The target is the transcription elongation factor NusA from a Euryarchaeota archaeon.

Target sequence: MRMVRAPICEVCQRTDYLCTADEEKLKKGEISELDVEISRILYDLDSKYRIGGAVEFVRAYDMGSFILVLVRGEMGRLIGKRGRVLRAFRQAVGKPVRIVEVDVDVKKTVQDLFGNVRVVGVNKLYRQDGMMYRVVVPRKEIRYLSFPYPDVKRALELILDRPCEVAFI

Starting binder sequence: HEEEEEQEEASEIIERIIEILEQAQEYLREEADRAARDGNEEAAKILRQMADIAEYLEYLIIKFMLKNQ

Folding the sequences together gives this model.
């Protein structure tokens, strides 16, 4: 069943048509053409793998080397047993995908972005122009970063919506 | 023995470069804070961008070291 929640309505996910409301979201920049594409891919995958409504697709960004996919809820539904859903998702997208859970503890969100790179901690720092985040990564963990650092750094600041620095220890 | 000595010297030089980049990051971020306090937001943004460049260079050097070890 098409239970995966998305930023466009179910009819728009199922068809190649956008209703007036979703078309207005697109015009206003509240969603992107990529968000529409990803929503439709997820609808098709849900039909096959029964992902379900315990996970919500929030927004996607093209980071160059990968597609960043922000979700709420049970992220594991997009992974599937032995990663079979994630592999199908990546294949349908045609580009590497990094799924990141938002609206949770910030360390979890950052860890999702960094993947196999172990994040030691995420600290708040207060500077003259406001709060920022300091992400701490052991130097040896750098070898496990699978995407170009500039793309990951941009994604980090996009997700956290604050300036970030990375300390290598 | 000669190869080991050359590797040790190269490693010491590379570590010194990393230290310089970390010091540059700290300095640039402090100068950005100073510029922001003075109301010069454009200078502050540029200085933070320069700190981010130094951070990226540090990353590249560490990655290179790990690849060759």
């Amino acid at each position: 069943m098409r239970m995966v929640r998305a930023p466009i309505c179910e009819v728009c996910q199922r068809t190649d048509y956008l209703c007036t409301a979703d078309e207005e979201k697109l015009k206003k920049g509240e969603i992107s053409e990529l968000d529409v594409e990803i929503s439709r891919i997820l609808y098709d995958l849900d039909s096959k793998y029964r992902i379900g409504g315990a996970v919500e697709f929030v927004r996607a960004y093209d980071m160059g080397s990968f597609i960043l996919v922000l979700v709420r809820g049970e992220m594991g539904r997009l992974i599937g047993k032995r990663g079979r859903v994630l592999r199908a998702f990546r294949q349908a997208v045609g580009k590497p995908v990094r799924i990141v859970e938002v609206d949770v503890d910030v360390k979890k969100t950052v860890q999702d972005l960094f993947g196999n790179v172990r994040v030691v901690g995420v600290n708040k720092l207060y500077r003259q122009d406001g709060m920022m985040y300091r992400v701490v990564v052991p130097r040896k963990e750098i070898r496990y970063l699978s995407f170009p650092y500039p793309d990951v750094k941009r994604a980090l600041e996009l997700i956290l919506d604050r300036p970030c620095e990375v300390a290598f220890i | 023995h000669e190869e080991e000595e050359e590797q040790e010297e190269a490693s010491e030089i590379i570590e010194r470069i990393i230290e310089i980049l970390e010091q540059a990051q700290e300095y640039l971020r402090e100068e950005a804070d100073r510029a922001a306090r003075d109301g010069n937001e454009e200078a502050a943004k540029i200085l933070r961008q320069m700190a981010d460049i130094a951070e990226y260079l540090e990353y590249l050097i560490i990655k290179f070291m790990l690849k060759n070890q």

None of these binders has been made or assayed, so every structure and binding effect below is a prediction.

## Candidate 1: E58Q

Under E58Q, the predicted interface becomes neither stronger nor weaker than that of the starting design, our first baseline. Glu58, on the binder's second helix, rests against the target's Phe168. Glutamine, similar in shape but uncharged, only grazes that ring, and the salt bridge from binder Glu22 to target Arg139 lapses. The negative charge at 58 appears dispensable, but the baseline stays.

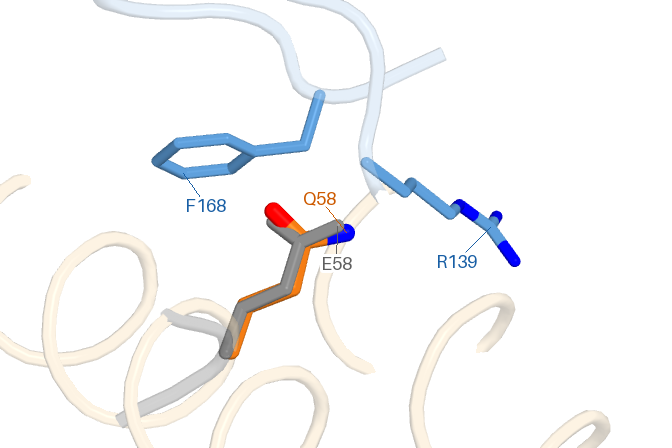
E58Q beside target Arg139 and Phe168, with the old side chain in gray, the new one in orange and target residues in blue. Here and below, any dashes link polar atoms that lie close in one sampled model; the description keeps to bonds found in a majority of the models.

## Candidate 2: R29F/I62F

Our model estimates that R29F/I62F greatly diminishes binding, and it finds no reliable placement for the binder. In the baseline, Arg29 on the first helix forms a salt bridge with target Glu165, while Ile62 on the second fits against target Arg139, Ile142 and Phe168. Phenylalanine cannot supply the charge at 29 and may be too bulky at 62. Either mutation could be responsible.

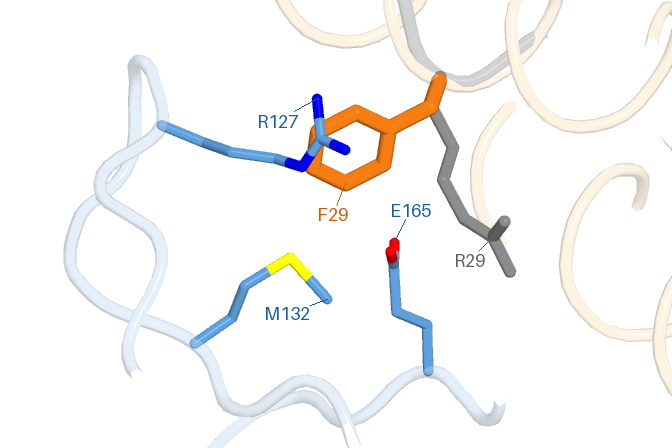
R29F laid onto the baseline pose, with target Arg127, Met132 and Glu165.

## Candidate 3: Y59V

Predicted binding by the Y59V variant trails that of the baseline by a wide margin. Tyr59, on the second helix, lies in a hydrophobic patch formed by target Ile142, Leu145, Tyr149 and Phe168. Valine keeps the aromatic partners but loses Ile142 and Leu145, and binder Glu55 gives up its hydrogen bond to the backbone of target Val166. Valine is probably too short to fill the patch.

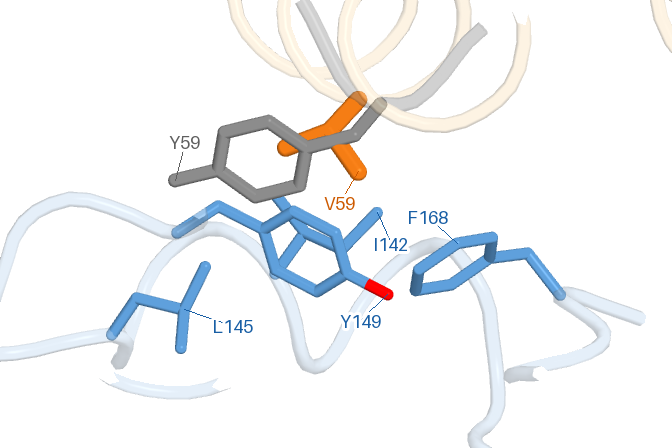
Y59V with target Ile142, Leu145, Tyr149 and Phe168.

## Candidate 4: E15P

The binder is altered by E15P, and its modelled grip on the target is thereby much loosened. Glu15 forms a salt bridge with target Arg139, whereas proline makes no lasting contact. Proline also lacks the backbone NH that a helix needs for hydrogen bonding. Distortion of the first helix may therefore matter more than the missing charge, and binder Ala36, far along that helix, does lose touch with target Gln128.

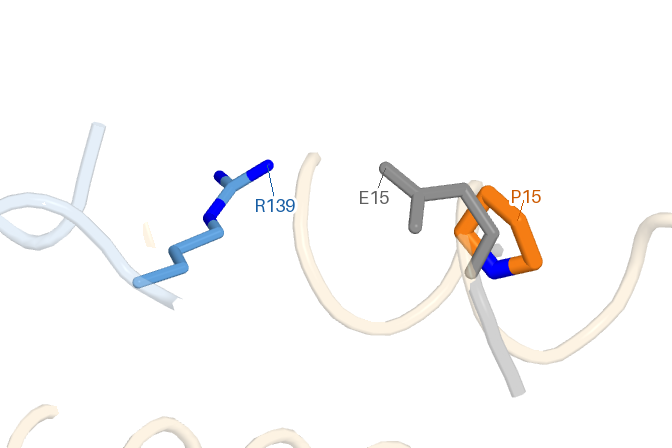
E15P with target Arg139.

## Candidate 5: K63Y/L66I

With K63Y/L66I under evaluation, the result is predicted to be a looser binder than the baseline. Both positions lie near the end of the second helix. Tyr63 leans on target Ile142, which Lys63 only brushed, but Ile66 trades leucine's contacts with target Lys140 and Ile142 for one with Arg143. The exchange seems unfavorable overall, though the effects of the two mutations cannot be separated.

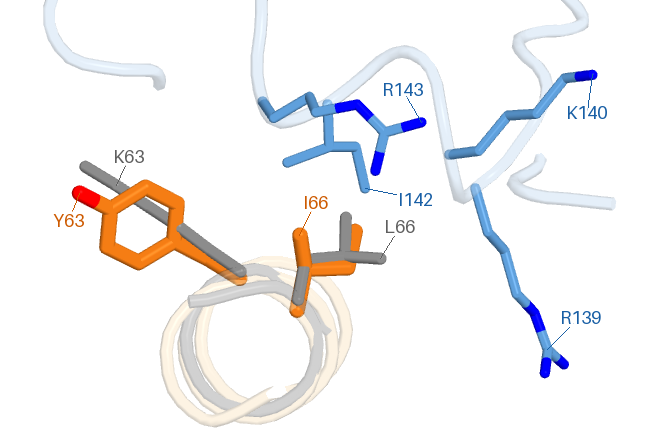
K63Y/L66I with target Arg139, Lys140, Ile142 and Arg143.

## Candidate 6: Q25R

Computed affinity after Q25R stands above that of the baseline. Gln25, on the first helix, has no stable partner. The longer, positively charged arginine reaches a target strand, forming a salt bridge with Glu165 and a hydrogen bond to the backbone of Val166. Binder Glu26 also pairs with target Arg127. These new polar links plausibly explain the gain, and this candidate becomes the baseline.

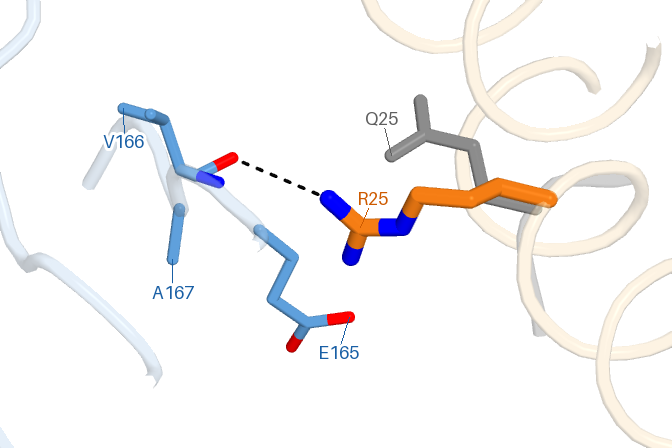
Q25R with target Glu165, Val166 and Ala167.

## Candidate 7: L66W

Under L66W, the interface is expected to become weaker. Binder Leu66 sits against target Lys140 and Ile142. Tryptophan keeps Lys140, touches Arg139 and donates a hydrogen bond to its backbone, but leaves Ile142. Ile66 also left that residue, which suggests that the nonpolar contact with Ile142 is worth more than the added bond.

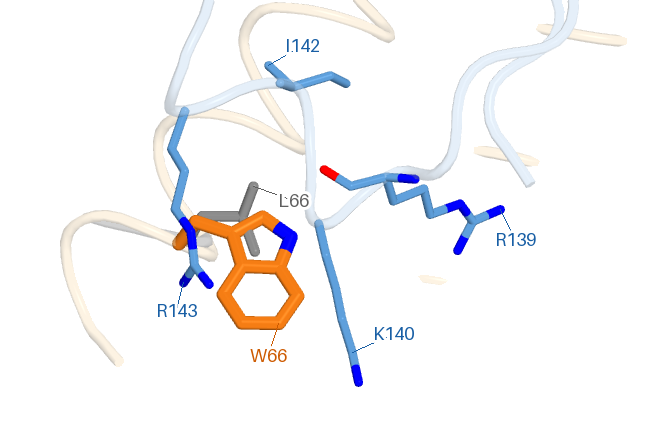
L66W with target Arg139, Lys140, Ile142 and Arg143.

## Candidate 8: E58K

Our model estimates that E58K sharply diminishes binding, leaving the binder without a dependable pose. The contact between Glu58 and target Phe168 does little to explain this. Since neutral glutamine was tolerated, the trouble may be the added positive charge, facing a target surface already rich in arginine and lysine.

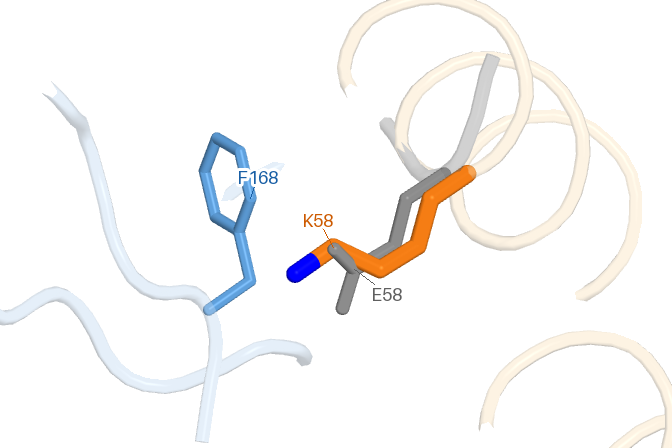
E58K with target Phe168.

## Candidate 9: Y59F

Modelled binding by the Y59F variant resembles that of the baseline. Phenylalanine lacks tyrosine's hydroxyl but preserves the contacts with target Ile142, Leu145, Tyr149 and Phe168. The ring evidently does the work at this position. With nothing gained, the baseline retains Tyr59.

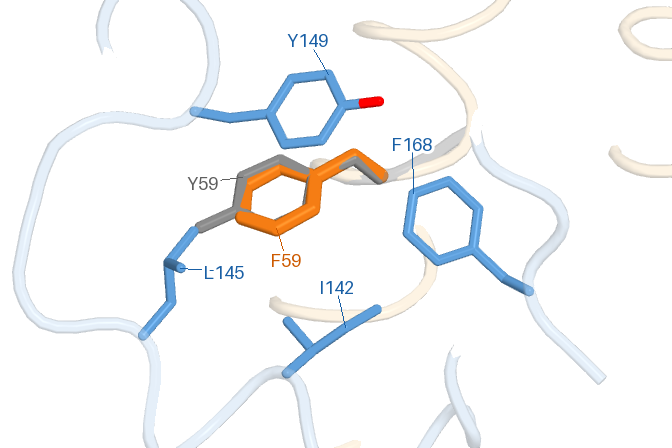
Y59F with target Ile142, Leu145, Tyr149 and Phe168.

## Candidate 10: R37Y/Y59R

The binder is altered by R37Y/Y59R, and its predicted grip is thereby severely loosened, with no trustworthy complex emerging. Arg37, on the first helix, normally lies against Gln128 in a target loop, while Tyr59 fills the hydrophobic patch. Putting a charge into that patch is the likelier cause, but this pair alone cannot establish it.

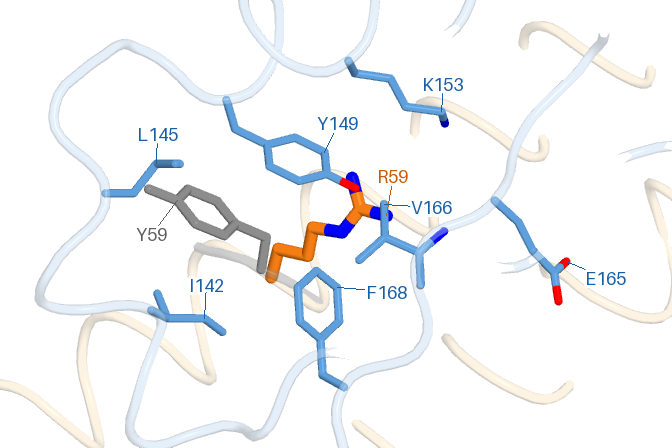
Y59R laid onto the baseline pose, with target residues including Ile142, Leu145, Tyr149 and Phe168.

## Candidate 11: L47Y

The mutation evaluated here is L47Y, and the resulting binder is predicted to be about as tight as the baseline. Position 47 is on the second helix, and neither leucine nor tyrosine there makes sustained contact with the target. That probably explains why the larger ring makes so little difference. The baseline is unchanged.

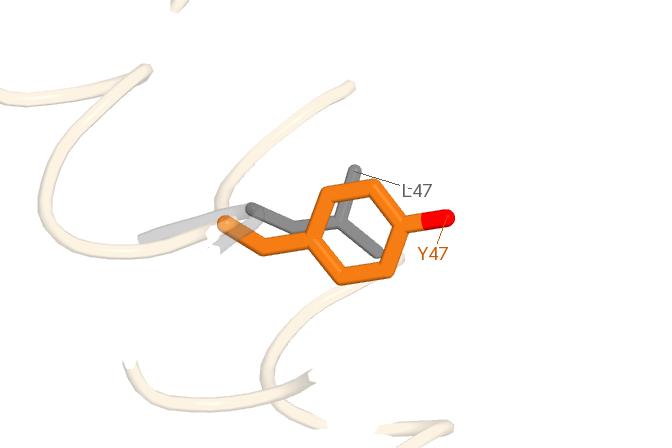
L47Y, with no target residue close enough to be drawn.

## Candidate 12: Y59R

Expected affinity after Y59R alone stands far below that of the baseline, and again the binder cannot be placed with confidence. Arginine replaces the ring that met target Ile142, Leu145, Tyr149 and Phe168, and burying its charge among them would be costly. This mutation suffices to account for the result of candidate 10, leaving the effect of R37Y unknown.

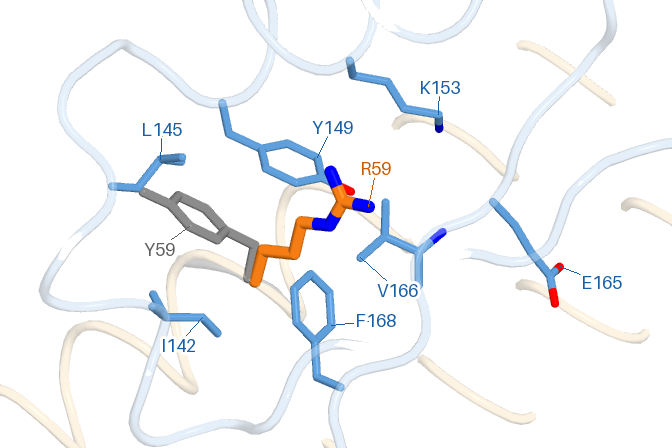
Y59R laid onto the baseline pose, with target residues including Ile142, Leu145, Tyr149 and Phe168.

## Candidate 13: Y59M

Under Y59M, the computed interface becomes weaker, though less so than with valine or arginine. Methionine is long and nonpolar enough to reach target Ile142, Tyr149 and Phe168, but it misses Leu145. Taken together, the substitutions at 59 suggest that hydrophobicity helps and that a broad, flat ring fills the site best.

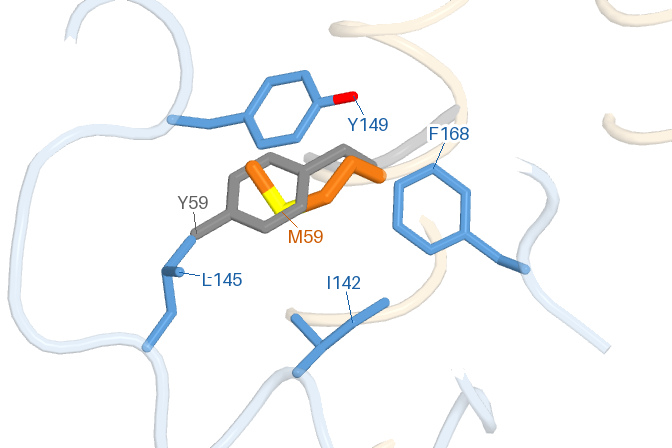
Y59M with target Ile142, Leu145, Tyr149 and Phe168.

## Candidate 14: E55M

Our model estimates that E55M drastically diminishes binding and yields no convincing arrangement of the two proteins. Glu55, on the second helix, forms a salt bridge with target Lys153 and hydrogen bonds with Tyr149 and the backbone of Val166. Methionine is comparable in size but cannot reproduce this network, so the polar head of glutamate appears central.

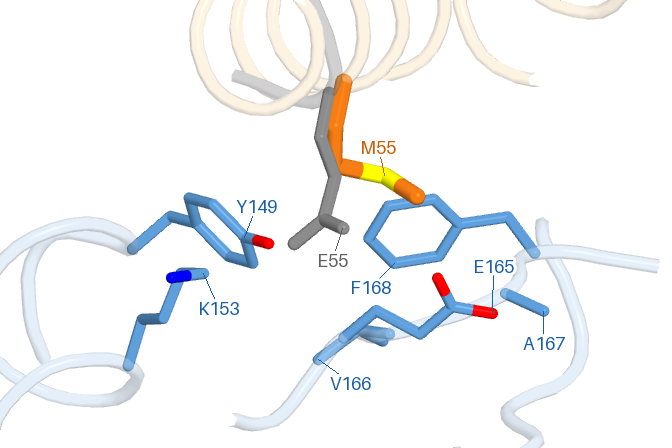
E55M with target residues including Tyr149, Lys153, Glu165 and Val166.

## Candidate 15: D52E

Predicted binding by the D52E variant surpasses that of the baseline. Like aspartate, glutamate at this second-helix position pairs with target Lys153 and lies near the like-charged Glu157, so its own contacts do not explain the gain. Its extra methylene may let the binder settle differently. Binder Asp33 gains a hydrogen bond to the backbone of target Gln128, Ala36 touches Gln128 again, and Glu55 rests against target Tyr149, although Arg25 loses its salt bridge to target Glu165. D52E joins Q25R in the baseline.

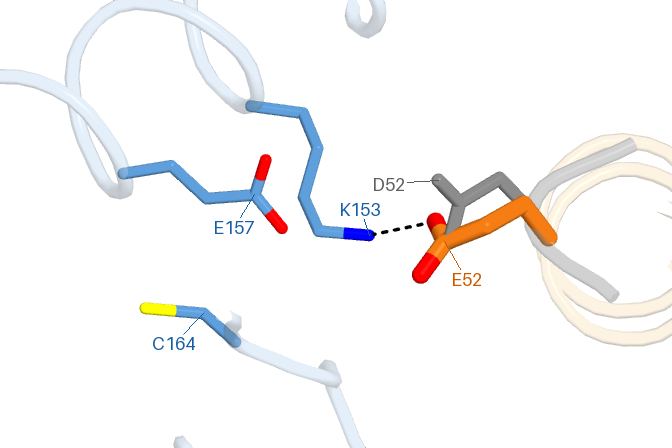
D52E with target Lys153, Glu157 and Cys164.

## Candidate 16: A36V/L47Y

The binder is altered by A36V/L47Y, and its modelled grip is thereby tightened. On the first helix, Ala36 touches only target Gln128, while the larger valine also reaches Asp129. Neighboring Arg37 gains a hydrogen bond to Gln128. Tyr47 still stays clear of the target and made no difference alone on an earlier baseline, so Val36 is the probable source of the gain. Both mutations are carried forward.

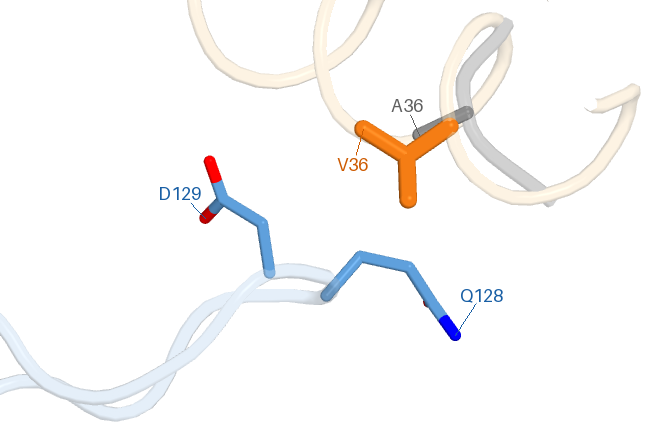
A36V with target Gln128 and Asp129.

## Candidate 17: R25L

When R25L is evaluated, the result is predicted to be a far looser binder than the baseline. Arg25 still donates a hydrogen bond to the backbone of target Val166, whereas leucine has no side-chain donor and finds no regular partner. The links from binder Glu26 to target Arg127 and from binder Arg37 to target Gln128 also weaken, losing a salt bridge and a hydrogen bond respectively. Since glutamine did not engage the target either, this position seems to need both reach and a donor.

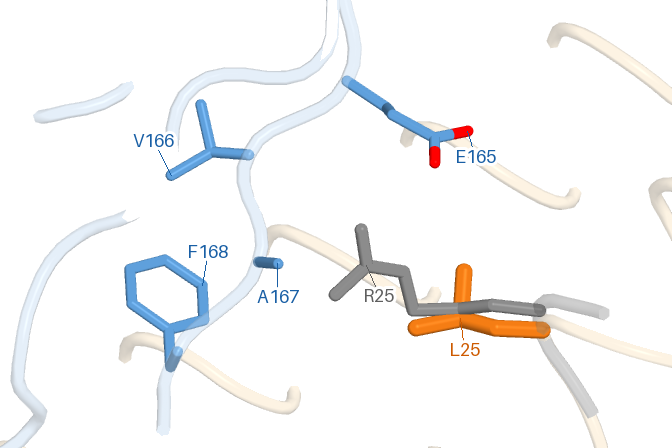
R25L with target Glu165, Val166, Ala167 and Phe168.

## Candidate 18: E58Q

Computed affinity after E58Q stands level with that of the present baseline. Glutamine this time preserves the contact with target Phe168, while binder Glu22 again loses its salt bridge to target Arg139 and Val36 slips away from target Asp129. As before, removing the charge at 58 seems tolerable without being useful, and Glu58 stays.

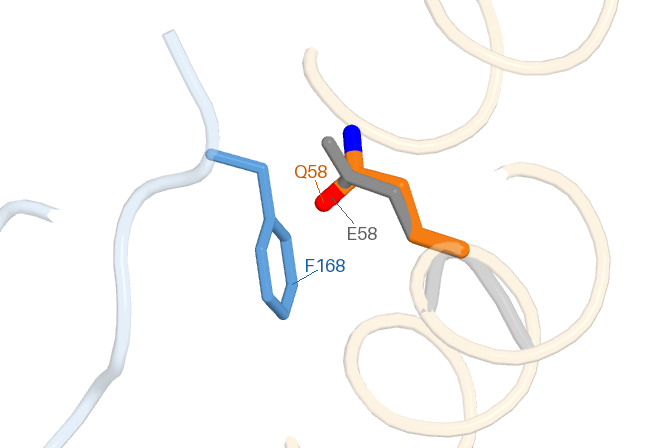
E58Q with target Phe168.

## What the target favors

The best design carries Q25R/A36V/L47Y/D52E. It has a confidently modelled interface and is predicted to bind far better than the starting design.

Final binder sequence: HEEEEEQEEASEIIERIIEILEQAREYLREEADRAVRDGNEEAAKIYRQMAEIAEYLEYLIIKFMLKNQ

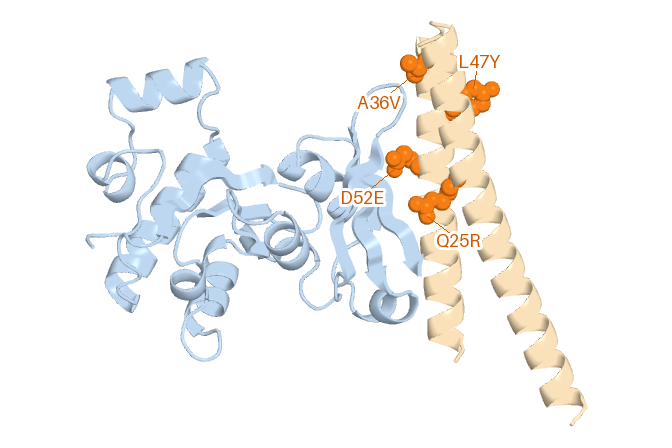
The whole final complex, with the target in pale blue, the binder in pale orange and side chains that differ from the start as orange spheres.

On the binder's second helix, the predictions favor tyrosine or phenylalanine at 59, filling the patch formed by target Ile142, Leu145, Tyr149 and Phe168. Ile62 and Leu66 extend this nonpolar surface along Ile142. Beside it, Glu55 ties together target Tyr149, Lys153 and the Val166 backbone, and glutamate is preferred to aspartate at 52, opposite Lys153. Position 58 accepts glutamate or glutamine.

On the first helix, they favor mostly polar partners. Arg25 reaches the backbone of target Val166, Arg29 pairs with target Glu165, and Glu26 and Asp33 pair with target Arg127. Valine at 36, tested only together with Tyr47, appears to suit the target loop at Gln128 and Asp129.

The predictions argue against a small, flexible or charged side chain at 59, nonpolar replacements at 25 or 55, lysine at 58, tryptophan at 66 and proline within the first helix. R29F/I62F and K63Y/L66I are disfavored as pairs, with the share of each mutation unresolved.